# Designing an antibody against ribosomal protein eL20

A phenylalanine on the target's last helix sits at the centre of this site, with the chain's tail close by. The target is large ribosomal subunit protein eL20 from Candidatus Nanopusillus sp., and the binder is an antibody Fv, numbered sequentially along each chain. All structures and binding effects here come from computation, not measurement.

Target: MDKKVFRIKGVIVKRKLLRPKIKKEGLPTYRRVVITFERELVAVNEKDALEKIYSLYGGIHRVKRFQIKIKEIKEVPIEEVKDLQLKKFLLAIQNGEI

Starting design: VH: QVQLVQSGAEVKKPGSSVKVSCKASGGSISEFLISWVRQAPGQGLEWMGWIFRPFEIDNYAQKFQGRVIITADESSNTAYMELNSLKSEDTAVYYCAKLKDKDEGEKNPYAYSGLAIWGQGTMVTVSS VL: DIVLTQTPLSLPVSLGDQASISCRSSQSLVSKSGKNRLHWYLQKPGQSPKLLIYKASNRFSGVPDRFSGSGSGTDFTLKISRVEAEDLGVYFCSQNIRSPIITFGAGTKLELK

A model of the two together, with the target as the first chain:
Amino acid sequence: MDKKVFRIKGVIVKRKLLRPKIKKEGLPTYRRVVITFERELVAVNEKDALEKIYSLYGGIHRVKRFQIKIKEIKEVPIEEVKDLQLKKFLLAIQNGEI
Amino acid sequence: QVQLVQSGAEVKKPGSSVKVSCKASGGSISEFLISWVRQAPGQGLEWMGWIFRPFEIDNYAQKFQGRVIITADESSNTAYMELNSLKSEDTAVYYCAKLKDKDEGEKNPYAYSGLAIWGQGTMVTVSS
Amino acid sequence: DIVLTQTPLSLPVSLGDQASISCRSSQSLVSKSGKNRLHWYLQKPGQSPKLLIYKASNRFSGVPDRFSGSGSGTDFTLKISRVEAEDLGVYFCSQNIRSPIITFGAGTKLELK
Repeated sequence: MDKKVFRIKGVIVKRKLLRPKIKKEGLPTYRRVVITFERELVAVNEKDALEKIYSLYGGIHRVKRFQIKIKEIKEVPIEEVKDLQLKKFLLAIQNGEI
Repeated sequence: QVQLVQSGAEVKKPGSSVKVSCKASGGSISEFLISWVRQAPGQGLEWMGWIFRPFEIDNYAQKFQGRVIITADESSNTAYMELNSLKSEDTAVYYCAKLKDKDEGEKNPYAYSGLAIWGQGTMVTVSS
Repeated sequence: DIVLTQTPLSLPVSLGDQASISCRSSQSLVSKSGKNRLHWYLQKPGQSPKLLIYKASNRFSGVPDRFSGSGSGTDFTLKISRVEAEDLGVYFCSQNIRSPIITFGAGTKLELK
């Protein structure tokens, strides 16, 4: 299968507890928090890339799929990859070093 | 020092699947490039595929594409190789192996060569 | 695909002999960085393969200096200056010039006469 590098930009919408009044009765107070992200990853197509994004933030950050809003997804050539560790790994493959 | 210990021998019927485990010690499997290599009785070595967990990259030999799934579980420090739709010609010893670490002074931290650490092998027998 | 041809397939020796094993590649194994992507393994009877030589000429850690590798491009040689009983087994060459693909030669069995 042909593997490609995708750059995905988006936002994560969370609810952040502002201040719990542990010793007082009352409803907790929340606010909307918007976190931007930009990730580069290897996938066979855009659908595969998106599934990897959902898995990444769901597993580590406990973020549900509806909280993730994808703003941009595009394929990038190896020379344009910004993630230096990923770029070094891909160059090693391209150069026959792995 | 890194060691790879594999699951025990298995006897399987044609059409079934096998999942061989490869547990690492002395290092984190999340940092290793793990290859799977098999050897049919009296035959040479045949590369099946590898996984590199940090970037979720897996690659398979064309012969096995669609039948083999290589995975890793960081919480148990274990890699797995699952081979589906078994045939008698899949009878072999299956090895996991870790790629050699880079040489000192190598600029690219991922410029690996050769399979430096091997598991003990897992015999899989496929028979009626 | 890249074909690795090992010769001989069987090499009978007496202990103390010099041994020489050849691996020829159907295509050059010189990477973009100028390194030969050819490696040698020994599989002793009943054991897993062990890495001996990487990138044609570099001995892996713990490999005795009686083992040496040489060659470049398409022709490679593994030499054992003085064969010991522990050296008996099957020697495989391997290449990875076309990442991610790894291929192996058919093997050379080093055995007592």

At the outset, heavy-chain Leu33, Trp50, Phe52, Phe55, Ile57 and Tyr110 surround that phenylalanine, the target's Phe89, while the light chain meets the tail, Gly96 to Ile98. Each mutant is compared with the working design, the best so far.

## 1. Heavy-chain 110, light-chain 37

What do heavy-chain Tyr110 to Met and light-chain Arg37 to His do to the interaction? They are predicted to loosen it greatly.

Tyr110, in CDR-H3, hydrogen-bonds to the target's Gln85 and rests against Lys88 and Phe89, while Arg37, in CDR-L1, bonds to the tail's backbone. Methionine lacks the ring and hydroxyl, and histidine has less reach, but the mutant cannot be placed reliably, so either could be responsible.

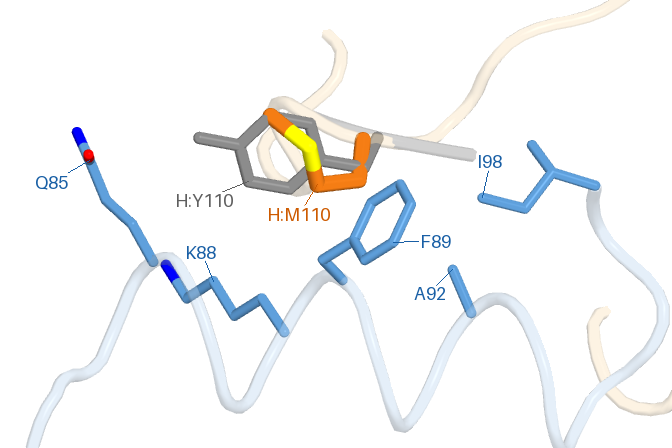
Heavy-chain Tyr110 to Met, old side chain gray and new orange, with the target's Gln85, Lys88 and Phe89 in blue. Only one of the repeated predictions is pictured each time, with dashes for its possible hydrogen bonds; only those that persist from model to model count as bonds in the text.

## 2. Heavy-chain 110, light-chain 99

With heavy-chain Tyr110 to Glu and light-chain Ser99 to Gln, does the binder hold on any differently? Yes, its predicted hold is far weaker.

Ser99, in CDR-L3, touches the target's Ile93 and bonds to the backbone of Ile98. Glutamine may crowd that spot, and glutamate could put a charge against the target's Phe89. Both are guesses, since no dependable pose emerges.

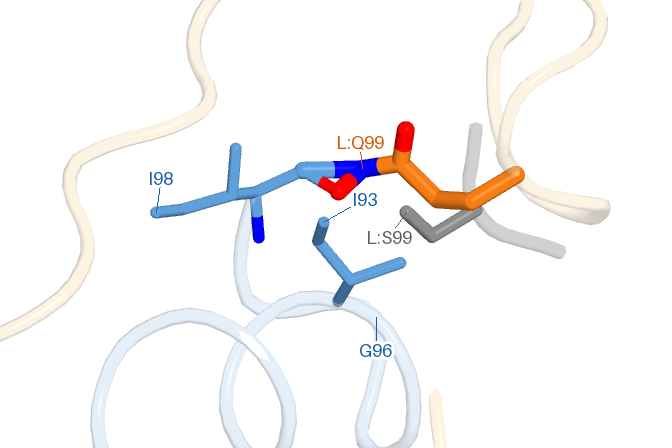
Light-chain Ser99 to Gln, with the target's Ile93, Gly96 and Ile98.

## 3. Heavy-chain 58, 110 and 111, light-chain 99

Keep or cut heavy-chain Asp58 to Tyr, Tyr110 to Pro and Ala111 to Asp, with light-chain Ser99 to Val? Cut; computed binding worsens sharply.

Tyrosine cannot repeat Asp58's salt bridge to the target's Lys3, proline constrains CDR-H3, aspartate may repel the target's Glu97, and valine lacks serine's hydroxyl. The pose is uncertain, and these possible costs cannot be separated.

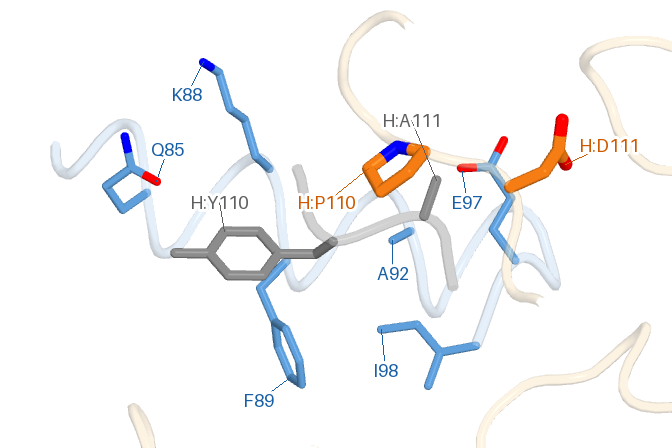
Heavy-chain Tyr110 to Pro and Ala111 to Asp, laid onto the earlier pose, with the target's Gln85, Lys88, Phe89 and Glu97.

## 4. Heavy-chain 55 and 58

Do heavy-chain Phe55 to Leu and Asp58 to Leu raise binding? They don't; they are predicted to lower it.

In CDR-H2, Phe55 covers the target's Gln85, Leu86 and Phe89, and Asp58 pairs with its Lys3. The leucines give up an aromatic face and a charge. Either might matter, but the model settles on no clear placement.

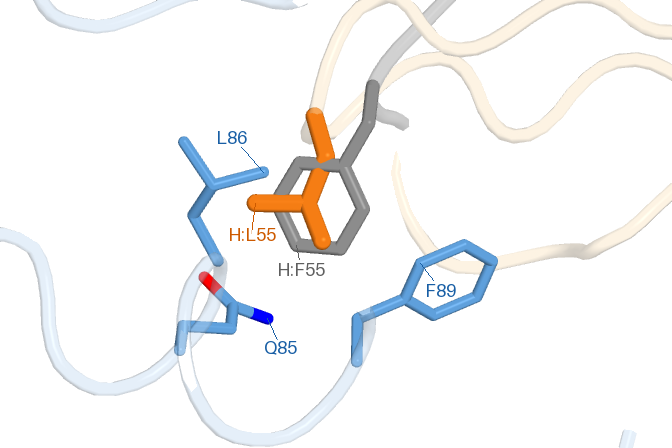
Heavy-chain Phe55 to Leu, with the target's Gln85, Leu86 and Phe89.

## 5. Heavy-chain 57 and 109

Is the mutant with heavy-chain Ile57 to Glu and Pro109 to Arg a downgrade? Yes, a large one in the prediction.

Ile57 lies against the target's Val42 and Phe89, a greasy setting for a carboxylate. Pro109 meets the target's Lys88, which could repel arginine. With no trustworthy pose, both explanations remain inferences.

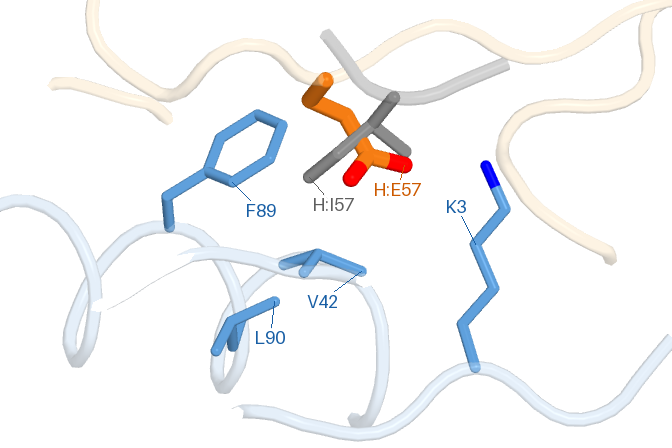
Heavy-chain Ile57 to Glu, with the target's Lys3, Val42, Phe89 and Leu90.

## 6. Light-chain 37

What does light-chain Arg37 to Gln do to the interaction? It tightens the modelled interaction, and this mutant becomes the working design.

Glutamine gives up arginine's bonds to the backbone of the target's Gly96 and Glu97 and simply rests against Gly96. Light-chain Ser31, Ser33 and Ile97 make new contacts with the tail, and heavy-chain Glu106 no longer sits near the like-charged Glu97. The smaller side chain may let the tail settle more comfortably.

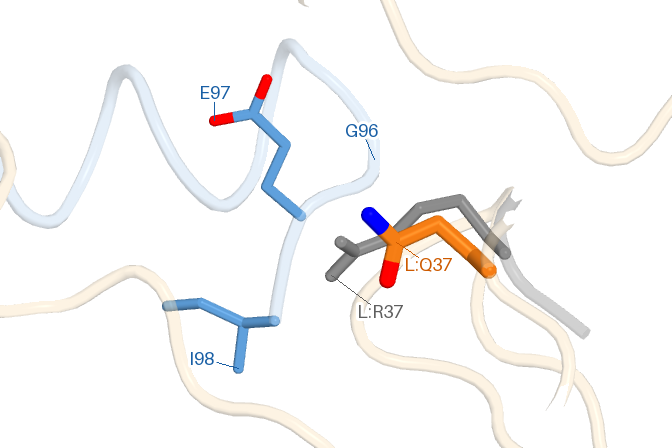
Light-chain Arg37 to Gln, with the target's Gly96, Glu97 and Ile98.

## 7. Heavy-chain 57, light-chain 100

Does the hold change with heavy-chain Ile57 to Phe and light-chain Pro100 to Ile? Yes, the binder is predicted to lose grip.

Phe57 extends to the target's Met1, Lys3 and Ile93, and Ile100 also presses on Ile93. However, heavy-chain Leu33 loses the target's Phe89, and light-chain Ser31 and Ser33 lose contacts with its Glu97. Added bulk may displace useful neighbours.

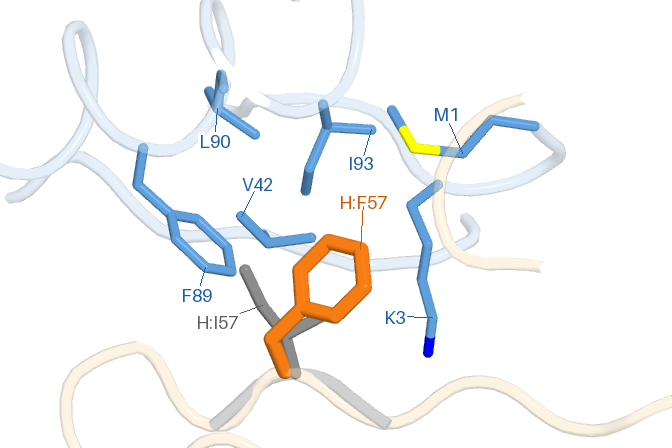
Heavy-chain Ile57 to Phe, with the target's Met1, Lys3, Val42, Phe89 and Ile93.

## 8. Heavy-chain 110

What is the call on heavy-chain Tyr110 to Asn? Cut; predicted binding worsens.

The bond to the target's Gln85 and the packing against Lys88 and Phe89 disappear, leaving asparagine just grazing Glu97. Made alone, this replacement suggests that a small polar group cannot stand in for tyrosine's ring and reach.

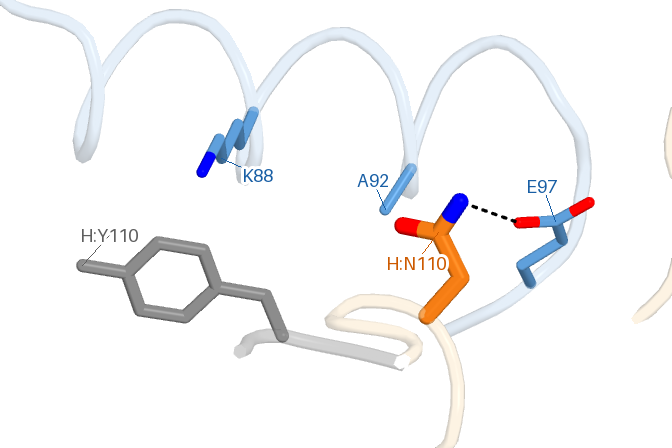
Heavy-chain Tyr110 to Asn, the old binder laid onto the new pose, with the target's Lys88, Ala92 and Glu97.

## 9. Heavy-chain 32, 56 and 112, light-chain 100

Do heavy-chain Phe32 to Leu, Glu56 to Leu and Tyr112 to Arg, with light-chain Pro100 to Ala, raise binding? They do in the prediction, and all join the working design.

Arg112 keeps tyrosine's contact with the target's Ile98 and adds a backbone-to-backbone bond with Glu97. Ala100 nestles against the target's Ile93 and Ile98, where proline only brushed Ile93. The leucines make little or no contact. Some light-chain serine contacts are lost, yet a better fit around the tail is plausible, with no single replacement earning the credit.

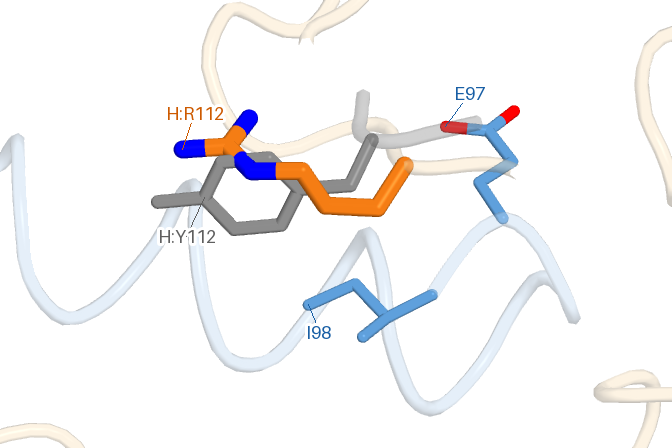
Heavy-chain Tyr112 to Arg, with the target's Glu97 and Ile98.

## 10. Heavy-chain 57

Should heavy-chain Ile57 to Met count as a downgrade? No, it is computed to be a lateral move, and Ile57 stays.

Both side chains touch the target's Val42 and Phe89, so this hydrophobic patch seems to accept either.

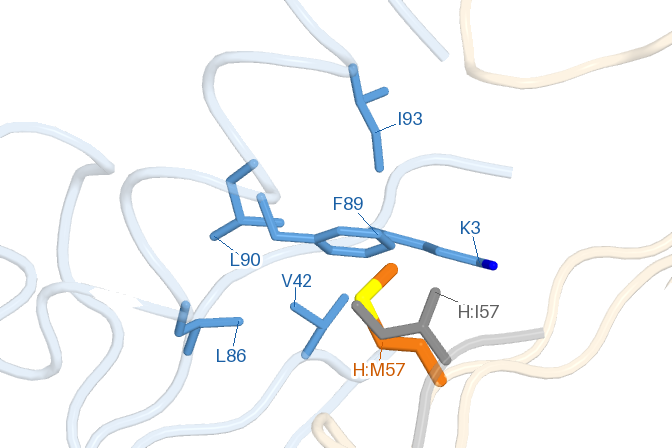
Heavy-chain Ile57 to Met, with the target's Val42, Leu86 and Phe89.

## 11. Light-chain 98

What does light-chain Arg98 to Asn do to the interaction? Nothing notable is predicted, and the working design stands.

Neither residue at this CDR-L3 position touches the target consistently, which may be why the charge is dispensable.

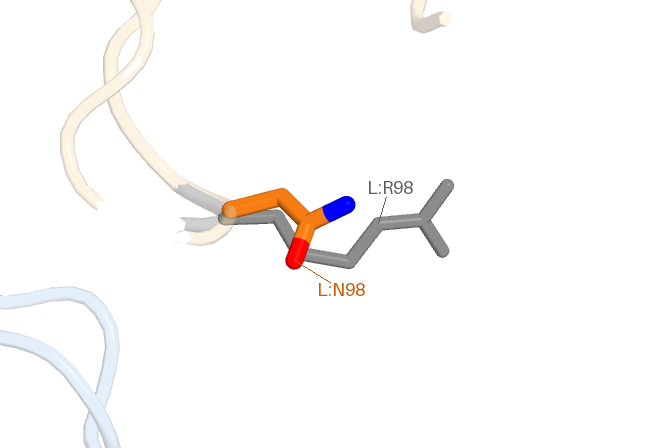
Light-chain Arg98 to Asn, with no target residue near enough to draw.

## 12. Heavy-chain 57, 59, 108 and 111

Do heavy-chain Ile57 to Tyr, Asn59 to Phe, Asn108 to Trp and Ala111 to Asn alter the hold? Yes, the modelled hold weakens greatly.

Tyr57 and Trp108 touch more of the target, while residues 59 and 111 stay marginal. But Asn108's bond to the backbone of the target's Lys88 is gone and the pose shifts, taking Tyr110 off the target's Gln85 and Pro109 off its Lys88. New bonds elsewhere apparently cannot make up for this.

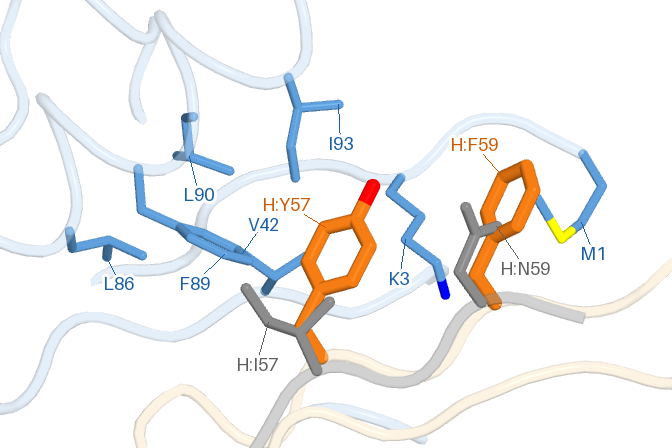
Heavy-chain Ile57 to Tyr and Asn59 to Phe, with the target's Lys3, Val42, Phe89, Leu90 and Ile93.

## 13. Heavy-chain 106

Is heavy-chain Glu106 to Asp one to keep or cut? Indifferent; predicted binding is flat, and Glu106 stays.

The replacement shortens a CDR-H3 side chain but preserves its charge, and neither version has a lasting contact with the target.

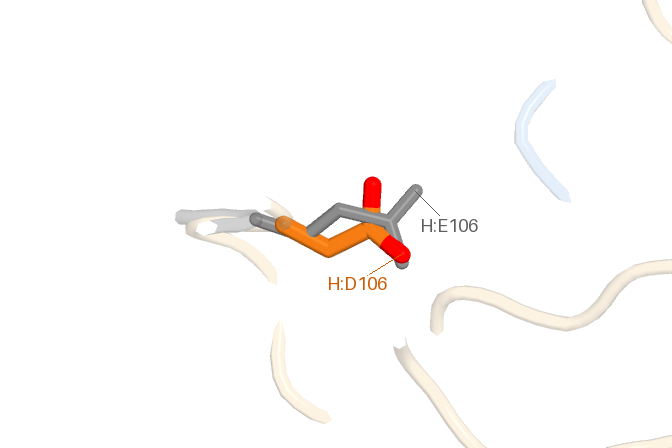
Heavy-chain Glu106 to Asp, with no target residue in drawing range.

## 14. Heavy-chain 54

Does heavy-chain Pro54 to Phe raise binding? It is predicted to, and the working design takes it up.

Proline has no stable contact, and phenylalanine only skims the target's Arg39, which hardly explains the gain. Heavy-chain Leu33 now reaches the target's Ile98 and light-chain Gln37 its Glu97, so removing proline may act indirectly, by relaxing CDR-H2.

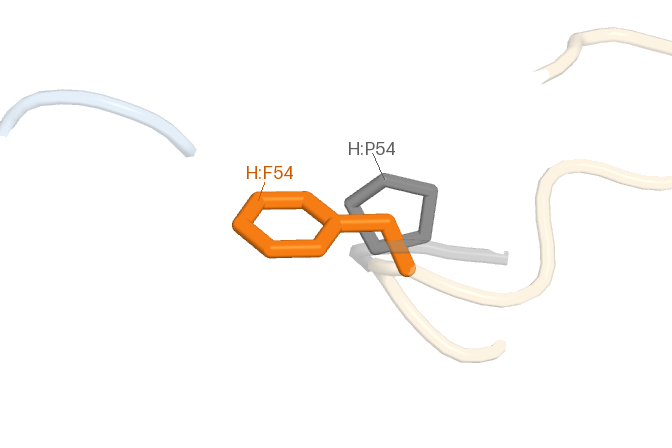
Heavy-chain Pro54 to Phe, with no target residue close enough to show.

## 15. Heavy-chain 99

Is heavy-chain Leu99 to Met a downgrade? No, the prediction is about level, and Leu99 remains.

Both hydrophobic residues only graze the target's Ile98 from CDR-H3. Heavy-chain Leu33 loses its contact with that residue at no evident cost.

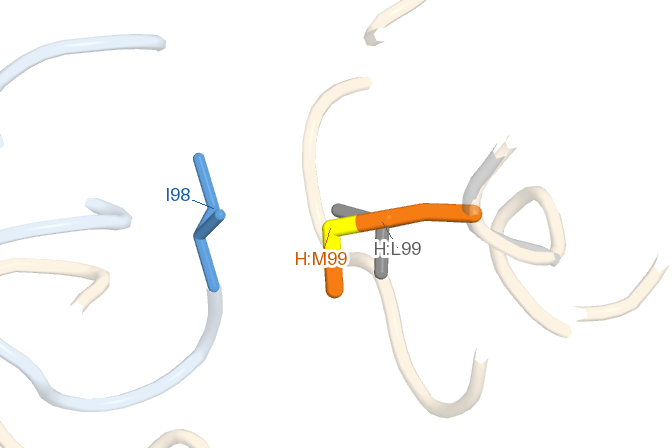
Heavy-chain Leu99 to Met, with the target's Ile98.

## 16. Light-chain 99

What does light-chain Ser99 to His do to the interaction? The computed interaction holds steady, and Ser99 is retained.

By now serine only brushes the target's Ile93, as does histidine, suggesting room to spare. A new bond from light-chain Ser33 to the target's Glu97 brings no clear benefit.

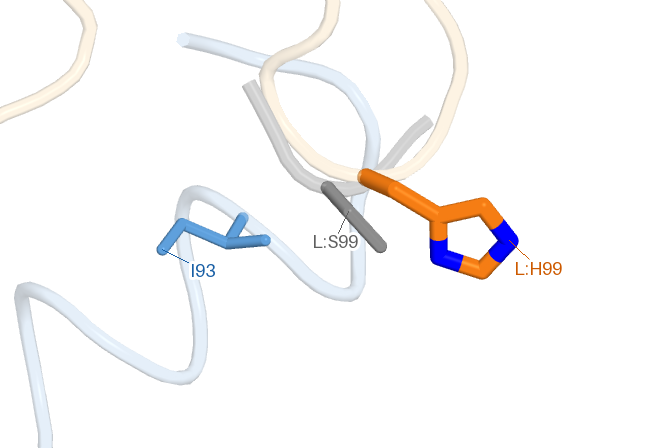
Light-chain Ser99 to His, with the target's Ile93.

## 17. Heavy-chain 57, light-chain 101

With heavy-chain Ile57 to Met and light-chain Ile101 to Arg, does the binder hold on differently? Yes, it is predicted to hold better, and both are carried forward.

Met57 keeps the target's Val42 and Phe89, and residue 101 stays out of steady contact. Light-chain Ser99 and Ala100 gain backbone-to-backbone bonds with the target's Ile98, while light-chain Asn96 loses its bond there. Methionine alone made no difference earlier, so arginine or the combination may reshape CDR-L3.

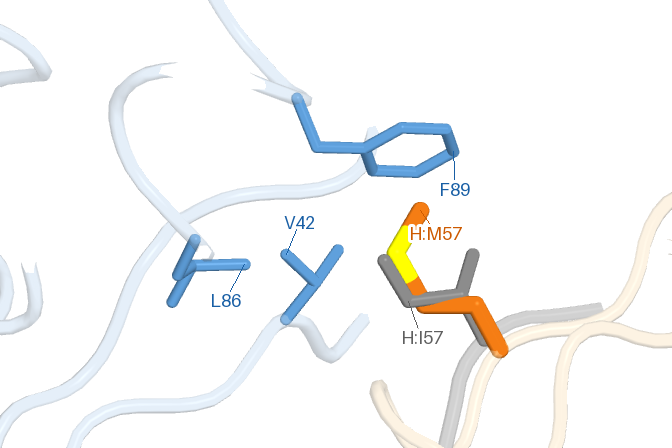
Heavy-chain Ile57 to Met, with the target's Val42, Leu86 and Phe89.

## What does this target want from a binder?

That last mutant is the best overall, with a confidently modelled interface and far better predicted binding than the start. It carries heavy-chain Leu32, Phe54, Leu56, Met57 and Arg112, and light-chain Gln37, Ala100 and Arg101.

Final design: VH: QVQLVQSGAEVKKPGSSVKVSCKASGGSISELLISWVRQAPGQGLEWMGWIFRFFLMDNYAQKFQGRVIITADESSNTAYMELNSLKSEDTAVYYCAKLKDKDEGEKNPYARSGLAIWGQGTMVTVSS VL: DIVLTQTPLSLPVSLGDQASISCRSSQSLVSKSGKNQLHWYLQKPGQSPKLLIYKASNRFSGVPDRFSGSGSGTDFTLKISRVEAEDLGVYFCSQNIRSARITFGAGTKLELK

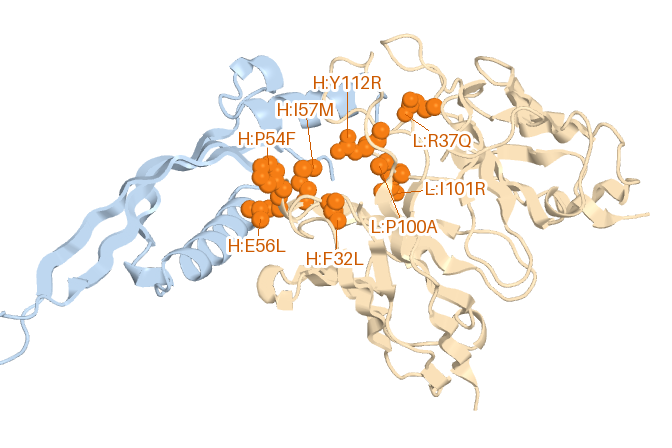
The final complex, target pale blue and binder pale orange, with side chains that differ from the start as orange spheres.

The predictions favor a hydrophobic collar around the target's Phe89: heavy-chain Leu33, Phe52 and Phe55, with isoleucine or methionine at 57. Heavy-chain 110 does best as tyrosine, whose ring covers the helix and whose hydroxyl can reach the target's Gln85. Beside it, Asn108 and Pro109 hold the target's Lys88.

Along the target's tail, they favor close packing and backbone hydrogen bonds, with glutamine rather than arginine at light-chain 37. Heavy-chain Arg112 and light-chain Ala100 suit this arrangement, though neither was tested alone.

They argue against replacing heavy-chain Tyr110. More tentatively, since these came in combinations, they disfavor charged or aromatic residues at heavy-chain 57, losing heavy-chain Asp58, and bulk that gains contacts while dislodging existing ones.